Q: The target is a bacterial DUF3088 domain-containing protein: MTKDKLFLLKPDFMDGTEGPFYCPESAPIEGLLSYYPKLREELEVSYLDFPRPRQAISAEIGAENQGMPVLVLKTGGNLPEGVLAGEALGKKFISGDKEICRYLSEVYGIGRAHP

The starting antibody Fv, with its heavy chain (HC) and light chain (LC) each numbered sequentially, is: VH: QVQLVESGGGLVQPGGSLRLSCAASGLTIENYWMNWVRQAPGKGLEWVSVISYSGSTYYADSVKGRFTISRHNSKNTLYLEMNSLRPEDTAVYYCARGTENESRYLAVWGQGTTVTVSS VL: DIQLTQSPSSLSASVGDRVTITCQASQDSVGFYNWYQQKPGKAPKLLIYDVRTRHTGVPSRFSASGSGTDFTFTISSLQPEDIATYYCQHYSLSPSSELTFGGGTKVEIK

Predicted structure:
Amino acid sequence: MTKDKLFLLKPDFMDGTEGPFYCPESAPIEGLLSYYPKLREELEVSYLDFPRPRQAISAEIGAENQGMPVLVLKTGGNLPEGVLAGEALGKKFISGDKEICRYLSEVYGIGRAHP
Amino acid sequence: QVQLVESGGGLVQPGGSLRLSCAASGLTIENYWMNWVRQAPGKGLEWVSVISYSGSTYYADSVKGRFTISRHNSKNTLYLEMNSLRPEDTAVYYCARGTENESRYLAVWGQGTTVTVSS
Amino acid sequence: DIQLTQSPSSLSASVGDRVTITCQASQDSVGFYNWYQQKPGKAPKLLIYDVRTRHTGVPSRFSASGSGTDFTFTISSLQPEDIATYYCQHYSLSPSSELTFGGGTKVEIK
């Protein structure tokens, strides 16, 4: 059975000579994995380094879609109404903390972000 | 410490050519989608071009076939080669860094370099 | 491709006034909407991304909302330092890479 694949940026990365940094969009999703540990069982979670190319993402959704955080949807997965998704190499994907957290609330039944 | 500095602007006659540079410090441009955005005197912002992580290039219709975006990764520098220049290309040209997720929004901007195309 | 119409093209308001700027897309294209502030002689500055999210350090008097083709940007209580031109911008998610700016709204103090 195929799981949705969640790619998160490893913390403490350098960008040129600047750093260390953490990814402000990956961190909220990491927080949800901490709040709802069953998500780690239901998702395939991968942590990648900052520099391009990011082979693991490129293999799923192509070289033009390497940003993190990104959730690559499993075959036959539902797309809730109003959730924005890209598509490449026959796969749908959701980018960024806001859209991913919304998808997790709608599809995985965790709490919703407080408005 | 994060900075984008454009250079290479100037006065050029219609039909002429010019090459703009954008030197980056405090970030590694090959890890971002890098954009050019221009602004004609007294006018609004107009997106011009972008180069992706993989080196794919995209252009606004108004410059397609005349402008070429490129980068030199070891020099950490973005370029815009402008050919067959027209008076309507007169503008301040900004380079701007995309986000972790492509060019979804433009969070880092240079201060611009001025191109004037006139006789 | 998508075109963005901002209204009004300019406005004058008093300090403390609520200011509202609209951005209307020519079609309901899949993508995201952002807002920028540009002060005279300066480069643009990102204020709001992904329709309603304030960028780090942006004061809470700036807000935005919208869906479909109709988007709004609001300054709840205009301050003297808010004199600027404001731009909406669309990022196309399919196909990705295309950016479009609105024509801008110049905000002045009476």
């Amino acid at each position: 059975m195929t799981k949705d694949k969640l790619f998160l940026l490893k913390p403490d990365f350098m960008d040129g000579t600047e750093g260390p940094f953490y990814c402000p969009e990956s961190a909220p999703i990491e927080g949800l994995l901490s709040y709802y540990p069953k998500l780690r069982e239901e998702l395939e979670v991968s942590y990648l380094d900052f520099p391009r190319p990011r082979q693991a993402i490129s293999a799923e959704i192509g070289a033009e879609n390497q940003g993190m955080p990104v959730l690559v949807l499993k075959t036959g997965g539902n797309l809730p109404e109003g959730v924005l998704a890209g598509e490449a190499l026959g796969k749908k994907f959701i980018s960024g903390d806001k859209e991913i957290c919304r998808y997790l609330s709608e599809v995985y039944g965790i709490g919703r972000a407080h408005p | 410490q994060v900075q984008l500095v454009e250079s290479g602007g100037g006065l050029v006659q219609p039909g002429g050519s010019l090459r703009l540079s954008c030197a980056a410090s405090g970030l590694t441009i090959e890890n971002y989608w890098m954009n050019w955005v221009r602004q004609a005197p007294g006018k609004g912002l107009e997106w011009v071009s972008v180069i992706s992580y993989s080196g794919s290039t995209y252009y606004a219709d108004s410059v397609k076939g005349r402008f070429t975006i490129s980068r030199h990764n070891s020099k950490n520098t973005l370029y815009l080669e402008m050919n067959s220049l027209r008076p309507e290309d007169t503008a301040v040209y900004y380079c701007a860094r995309g986000t972790e997720n492509e060019s979804r929004y433009l969070a880092v901007w240079g201060q611009g370099t001025t191109v004037t195309v006139s006789s | 491709d998508i075109q963005l119409t901002q209204s009004p093209s300019s406005l004058s308001a008093s300090v403390g006034d609520r200011v509202t700027i609209t951005c209307q897309a020519s079609q309901d294209s899949v993508g995201f909407y952002n807002w920028y502030q540009q002060k005279p002689g300066k480069a643009p500055k990102l204020l709001i991304y992904d329709v309603r999210t304030r960028h780090t350090g942006v004061p809470s008097r700036f807000s935005a909302s919208g869906s479909g083709t109709d988007f709004t940007f609001t300054i709840s209580s205009l301050q003297p330092e808010d004199i600027a031109t404001y731009y909406c911008q669309h990022y196309s998610l399919s196909p990705s890479s295309e950016l479009t700016f609105g024509g801008g709204t110049k905000v002045e103090i009476k």

A: All structures and binding outcomes here are computed, not measured.

Q: Assume LC D50F and V51A are introduced in CDR-L2, where neither residue steadily touches the target. Is binding predicted to drop?

A: Yes, sharply, and no reliable pose emerges. Lost contacts cannot explain this; the loop's shape may be disturbed.

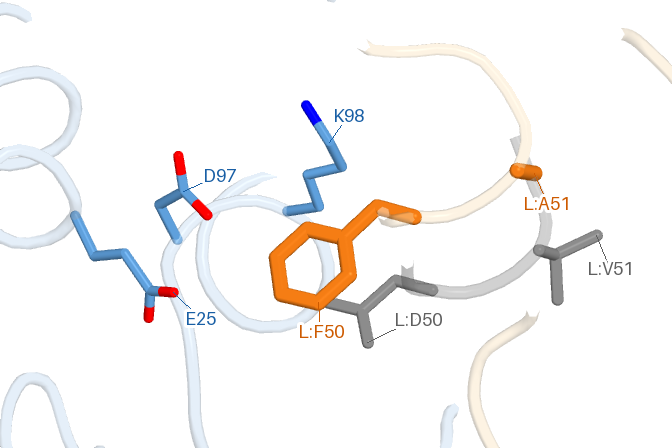
LC D50F and V51A near target E25, D97 and K98, with old side chains gray, new ones orange and target residues blue. Each close-up shows one of several predicted models, with close polar atoms joined by dashes; some don't hold up in repeat predictions, and the text doesn't count them.

Q: LC S92 and S96, in CDR-L3, also lack steady contacts. Is S92H with S96G beneficial, detrimental or neutral?

A: Detrimental, by prediction. Neither replacement engages the target, so the contacts leave this unexplained.

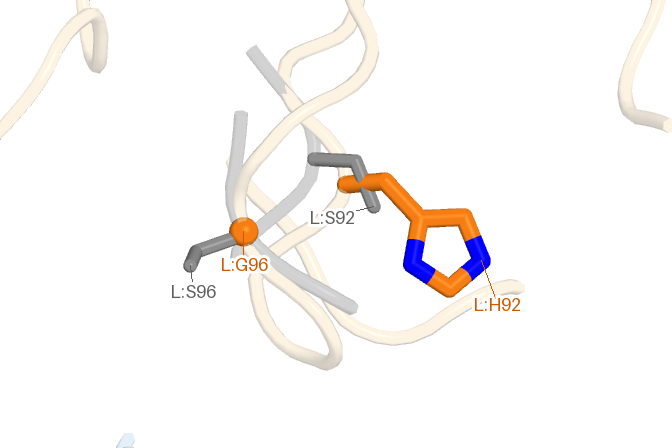
LC S92H and S96G, with no target residue close enough to draw.

Q: HC Y53 in CDR-H2 hydrogen-bonds to target R52 and packs against R52 and Q66. HC E30 grazes R52, and HC E102 skims target E64 through G67. Are HC E30R, Y53E and E102I likely to reinforce the interaction?

A: No, they likely undermine it severely, leaving no dependable pose. Losing the ring and placing arginine near target R52 are both plausible causes.

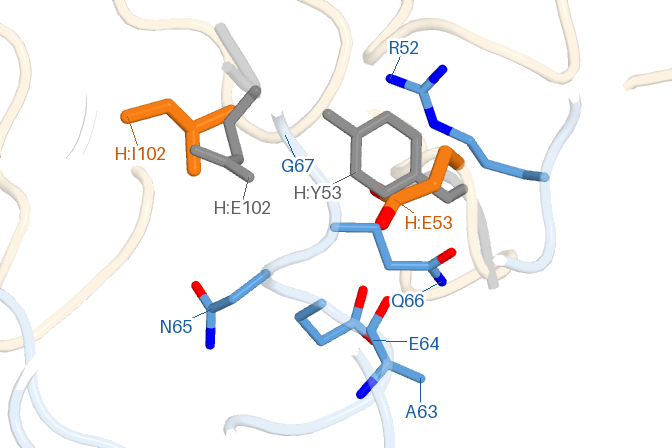
HC Y53E and E102I overlaid on the incumbent's pose, near target R52 and E64 through G67.

Q: HC N31 in CDR-H1 rests on target F50 and hydrogen-bonds with R52. HC R104 bonds to target S95's backbone, and LC L93 lies against target L84. With HC N31D, HC R104K and LC L93W, is binding predicted to drop?

A: Yes, steeply, with no trustworthy pose. Aspartate lacks asparagine's side-chain donor, lysine is shorter than arginine, and tryptophan is bulky; any could matter.

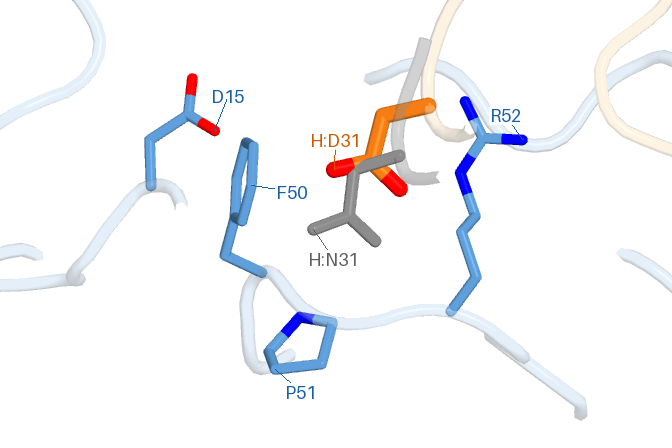
HC N31D near target D15, F50, P51 and R52.

Q: HC E30 and LC T53 only brush target R52 and K98, respectively. Which label fits HC E30Q with LC T53R?

A: Strongly detrimental, as modelled, and the pose becomes uncertain. Both add net positive charge near basic target residues, which may be unfavorable.

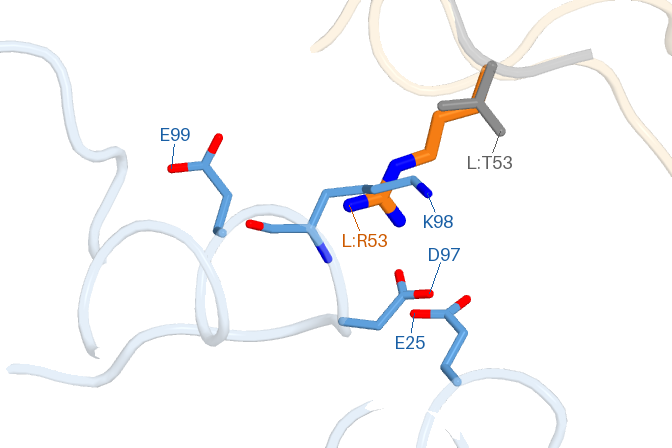
LC T53R overlaid on the incumbent's pose, near target E25, D97, K98 and E99.

Q: Are HC Y53Q and R104T, replacing the ring on target R52 and Q66 and the donor to target S95, likely to strengthen the interaction?

A: No, they likely weaken it greatly, and no convincing pose remains. Glutamine offers less packing surface, and threonine probably cannot reach as far.

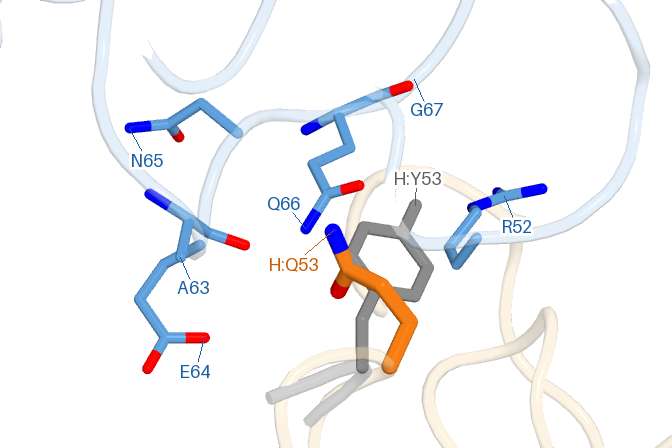
HC Y53Q overlaid on the incumbent's pose, near target R52, E64 and Q66.

Q: HC T28 hydrogen-bonds with target D15 and G16, HC E102 skims the target's E64 loop, and LC F32 packs against target L84 and E99. Assume HC T28E, HC E102R and LC F32Y. Is binding predicted to drop?

A: No, it's predicted to rise, and this becomes the incumbent. HC E28 keeps the backbone bond to D15 and rests on G16, HC R102 hydrogen-bonds to target N65, and LC Y32 retains L84. HC R104 gains a salt bridge to target E25. Reversing the charge at HC 102 may suit the acidic surroundings, though no mutation is isolated.

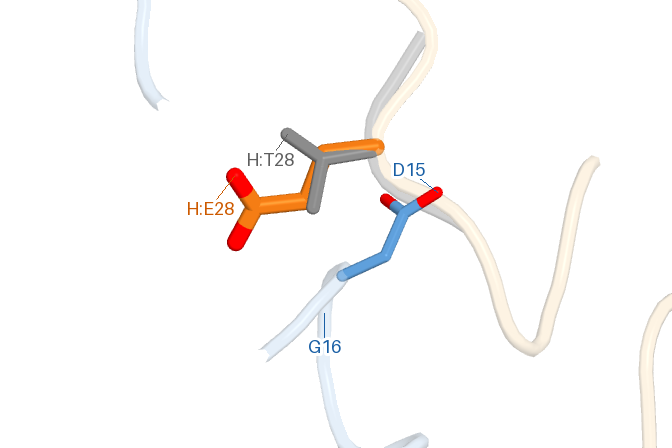
HC T28E beside target D15 and G16.

Q: HC Y32 hydrogen-bonds to and packs against target D15, while HC Y58 grazes target E64. How would you label HC Y32F with Y58L?

A: Detrimental in the prediction. HC F32 only brushes D15, and HC L58 has no steady contact. The missing hydroxyl at HC 32 is a likely contributor.

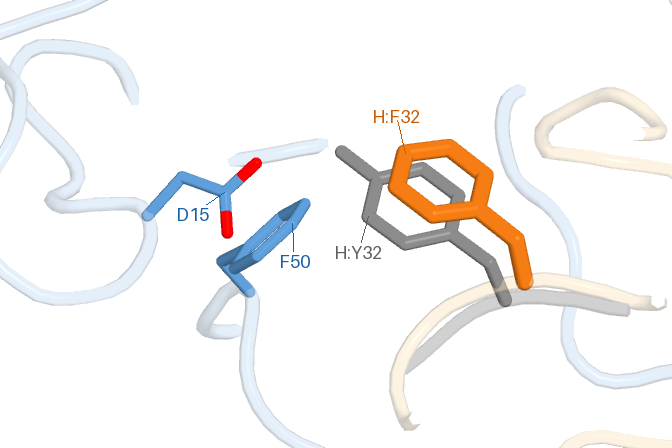
HC Y32F near target D15 and F50.

Q: HC E100 in CDR-H3 forms salt bridges with target R52 and R54, while HC E28 and Y32 hold target D15. Are HC E28F, Y32E and E100R likely to reinforce the interaction?

A: No, they likely undermine it badly, with no credible pose. Arginine facing arginines and glutamate facing aspartate would both be expected to repel.

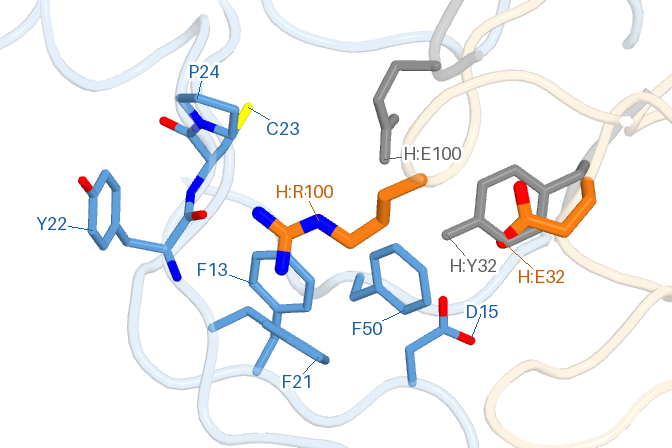
HC E100R and Y32E overlaid on the incumbent's pose, near target D15, Y22 and F50.

Q: HC Y32 bonds to target D15. HC Y53 now packs against target R52, E64 and Q66 and bonds to the backbone of Q66 and G67. With HC Y32I and Y53L, is binding predicted to drop?

A: Yes, greatly, and the pose is unresolved. Aliphatic side chains supply neither flat rings nor hydroxyls, so greasiness alone seems insufficient.

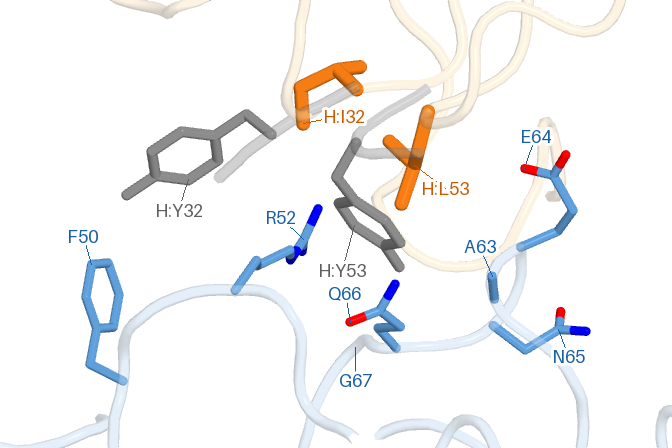
HC Y32I and Y53L near target F50, R52, E64 and Q66.

Q: HC E28 contacts target D15 and G16, and HC S56 hydrogen-bonds to target E64. Is HC E28T with S56K beneficial, detrimental or neutral?

A: Detrimental, as computed. HC T28 regains its original bonds, but HC K56 merely packs against E64, and HC R104's bridge to target E25 disappears. A short hydroxyl may fit E64 better than a long cation.

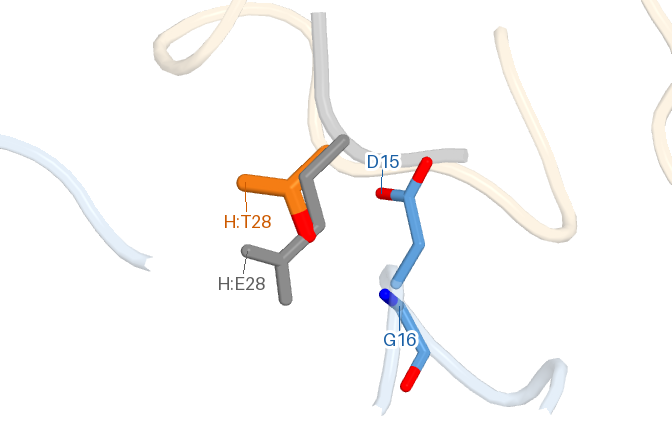
HC E28T beside target D15 and G16.

Q: HC S56 bonds to target E64, HC E100 to target R52 and R54, and HC R102 to target N65. Are HC S56K, E100D and R102G likely to strengthen the interaction?

A: No, they likely weaken it. HC D100 preserves the salt bridges, but HC K56 only leans on E64 and HC G102 has no steady partner. HC W33 and LC Y32 also lose packing, so retaining the acid apparently cannot offset the other losses.

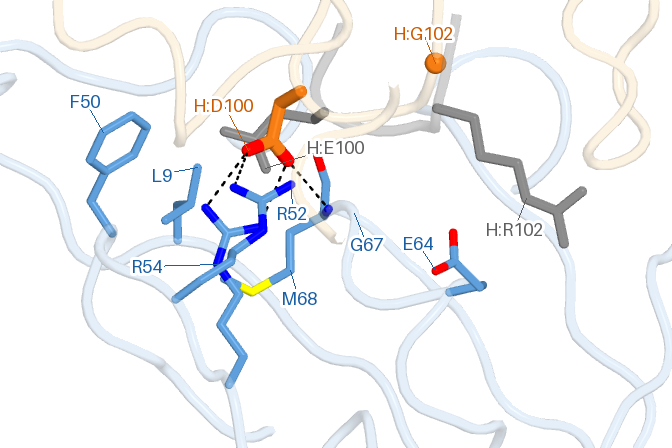
HC E100D and R102G near target R52, R54, E64 and M68.

Q: Assume HC E28T and R102G alone, replacing residues that touch target D15, G16 and N65. Is binding predicted to drop?

A: Yes, markedly, with no reliable pose. Glycine may loosen CDR-H3, though the contacts don't explain why this fares worse than the previous glycine design.

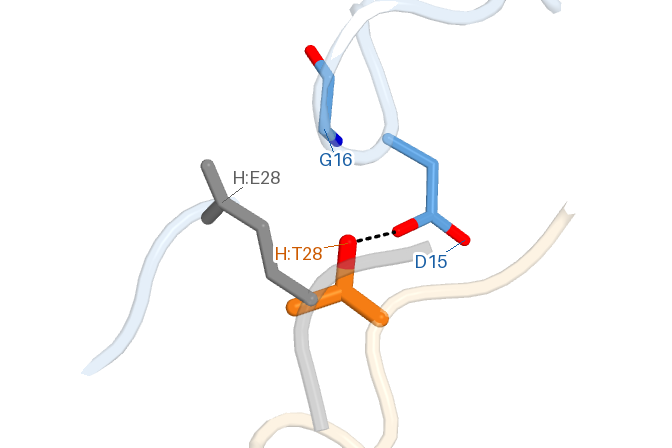
HC E28T near target D15 and G16.

Q: HC Y53 lies against target R52, E64 and Q66, HC E100 pairs with target R52 and R54, and HC N101 touches target S95. Which label fits HC Y53K, E100A and N101T?

A: Heavily detrimental, by prediction, with no dependable pose. Removing the acid and adding lysine probably clashes with the target's arginines.

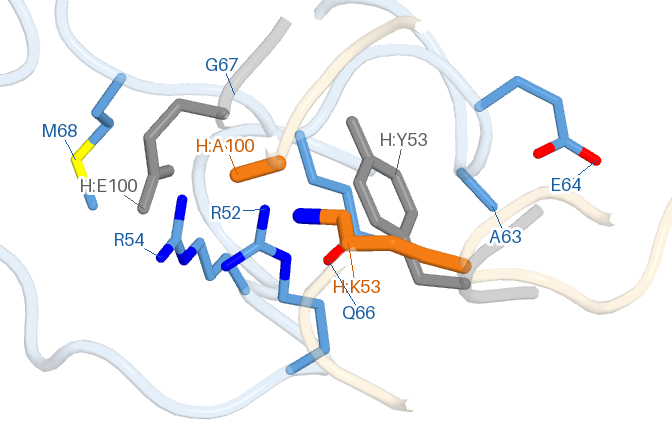
HC Y53K and E100A overlaid on the incumbent's pose, near target R52, R54 and Q66.

Q: Neither HC S103 in CDR-H3 nor LC P95 in CDR-L3 steadily touches the target. Are HC S103D and LC P95S likely to reinforce the interaction?

A: Yes, they likely do, giving a new incumbent. Both only graze target E64. HC E100 gains packing on target L9, HC N101 on target M68, and HC R102 trades target N65 for target S95's backbone, while HC R104 loses its bridge. The benefit may come indirectly from resettled loops.

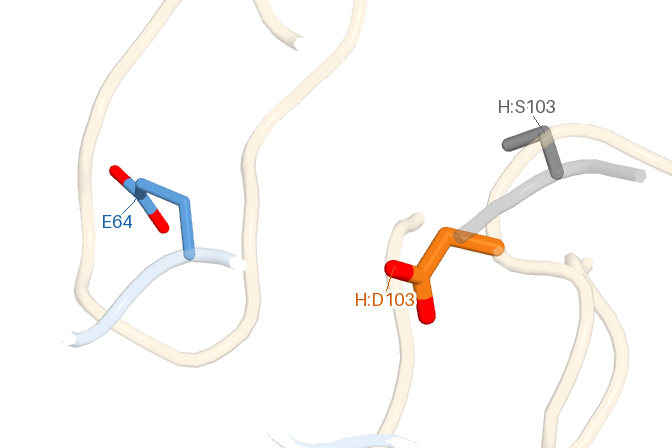
HC S103D near target E64.

Q: HC E28 touches target D15 and G16, HC R102 holds target S95, and LC S29 has no steady contact. With HC E28T, HC R102G and LC S29D, is binding predicted to drop?

A: Yes, substantially. HC T28 bonds to D15 and G16, but HC G102 and LC D29 engage nothing steadily, and HC W33 and E100 lose packing. The arginine may help organize the interface, though it is never removed alone.

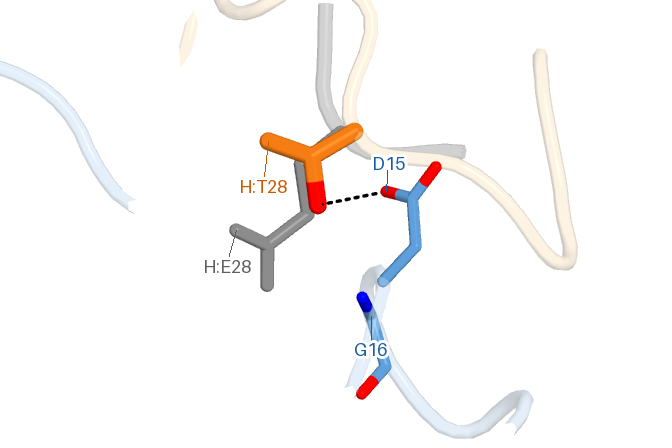
HC E28T beside target D15 and G16.

Q: HC L27 brushes target D15, and LC Y32 in CDR-L1 packs against target L84. Is HC L27Y with LC Y32K beneficial, detrimental or neutral?

A: Beneficial, as modelled, so both are kept. HC Y27 still only grazes D15. LC K32 retains L84 and forms a salt bridge with target E99, while HC R102 exchanges target S95 for a bridge to D97. Lysine's hydrocarbon stem and charged tip plausibly suit this mixed patch.

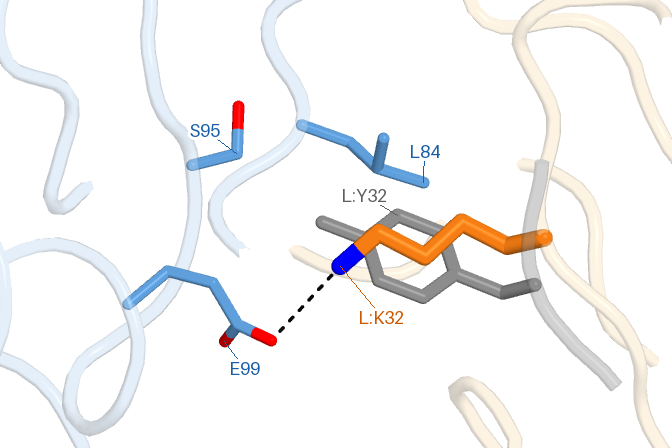
LC Y32K near target L84, S95 and E99.

Q: Which design is best overall?

A: This last one, predicted to bind far better than the start, with a confident interface. It carries HC L27Y, T28E, E102R and S103D, plus LC F32K and P95S: VH: QVQLVESGGGLVQPGGSLRLSCAASGYEIENYWMNWVRQAPGKGLEWVSVISYSGSTYYADSVKGRFTISRHNSKNTLYLEMNSLRPEDTAVYYCARGTENRDRYLAVWGQGTTVTVSS VL: DIQLTQSPSSLSASVGDRVTITCQASQDSVGKYNWYQQKPGKAPKLLIYDVRTRHTGVPSRFSASGSGTDFTFTISSLQPEDIATYYCQHYSLSSSSELTFGGGTKVEIK

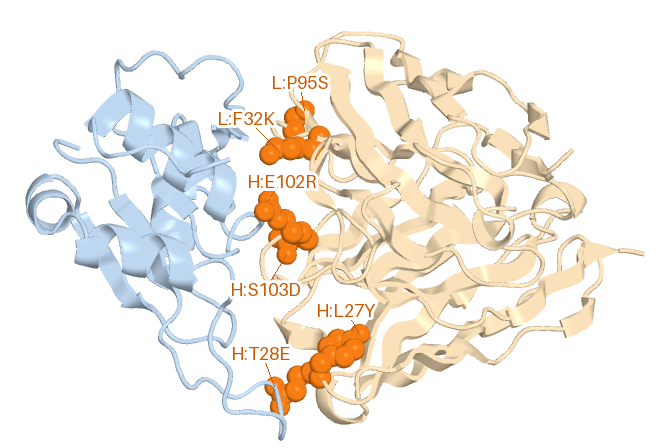
The final complex, with target pale blue, binder pale orange and side chains differing from the start as orange spheres.

Q: What does this target want from a binder?

A: The predictions favor matching its charges locally: an acid at HC 100 for target R52 and R54, arginine at HC 102 for target E25 and D97, and lysine at LC 32 for target E99.

They favor tyrosine at HC 32 for target D15 and at HC 53 for target R52 and Q66. Asparagines at HC 31 and 101 bond to the target's backbone. HC S52, S54, S56 and Y58 offer hydroxyls to target E64, beside HC W33's ring, while LC L93 covers target L84 and A85.

They disfavor replacing HC Y32 or Y53, removing the acid at HC 100, lysine at HC 56, glycine at HC 102, and added positive charge near the target's arginines. Because these mutations always come in groups, each preference remains an inference.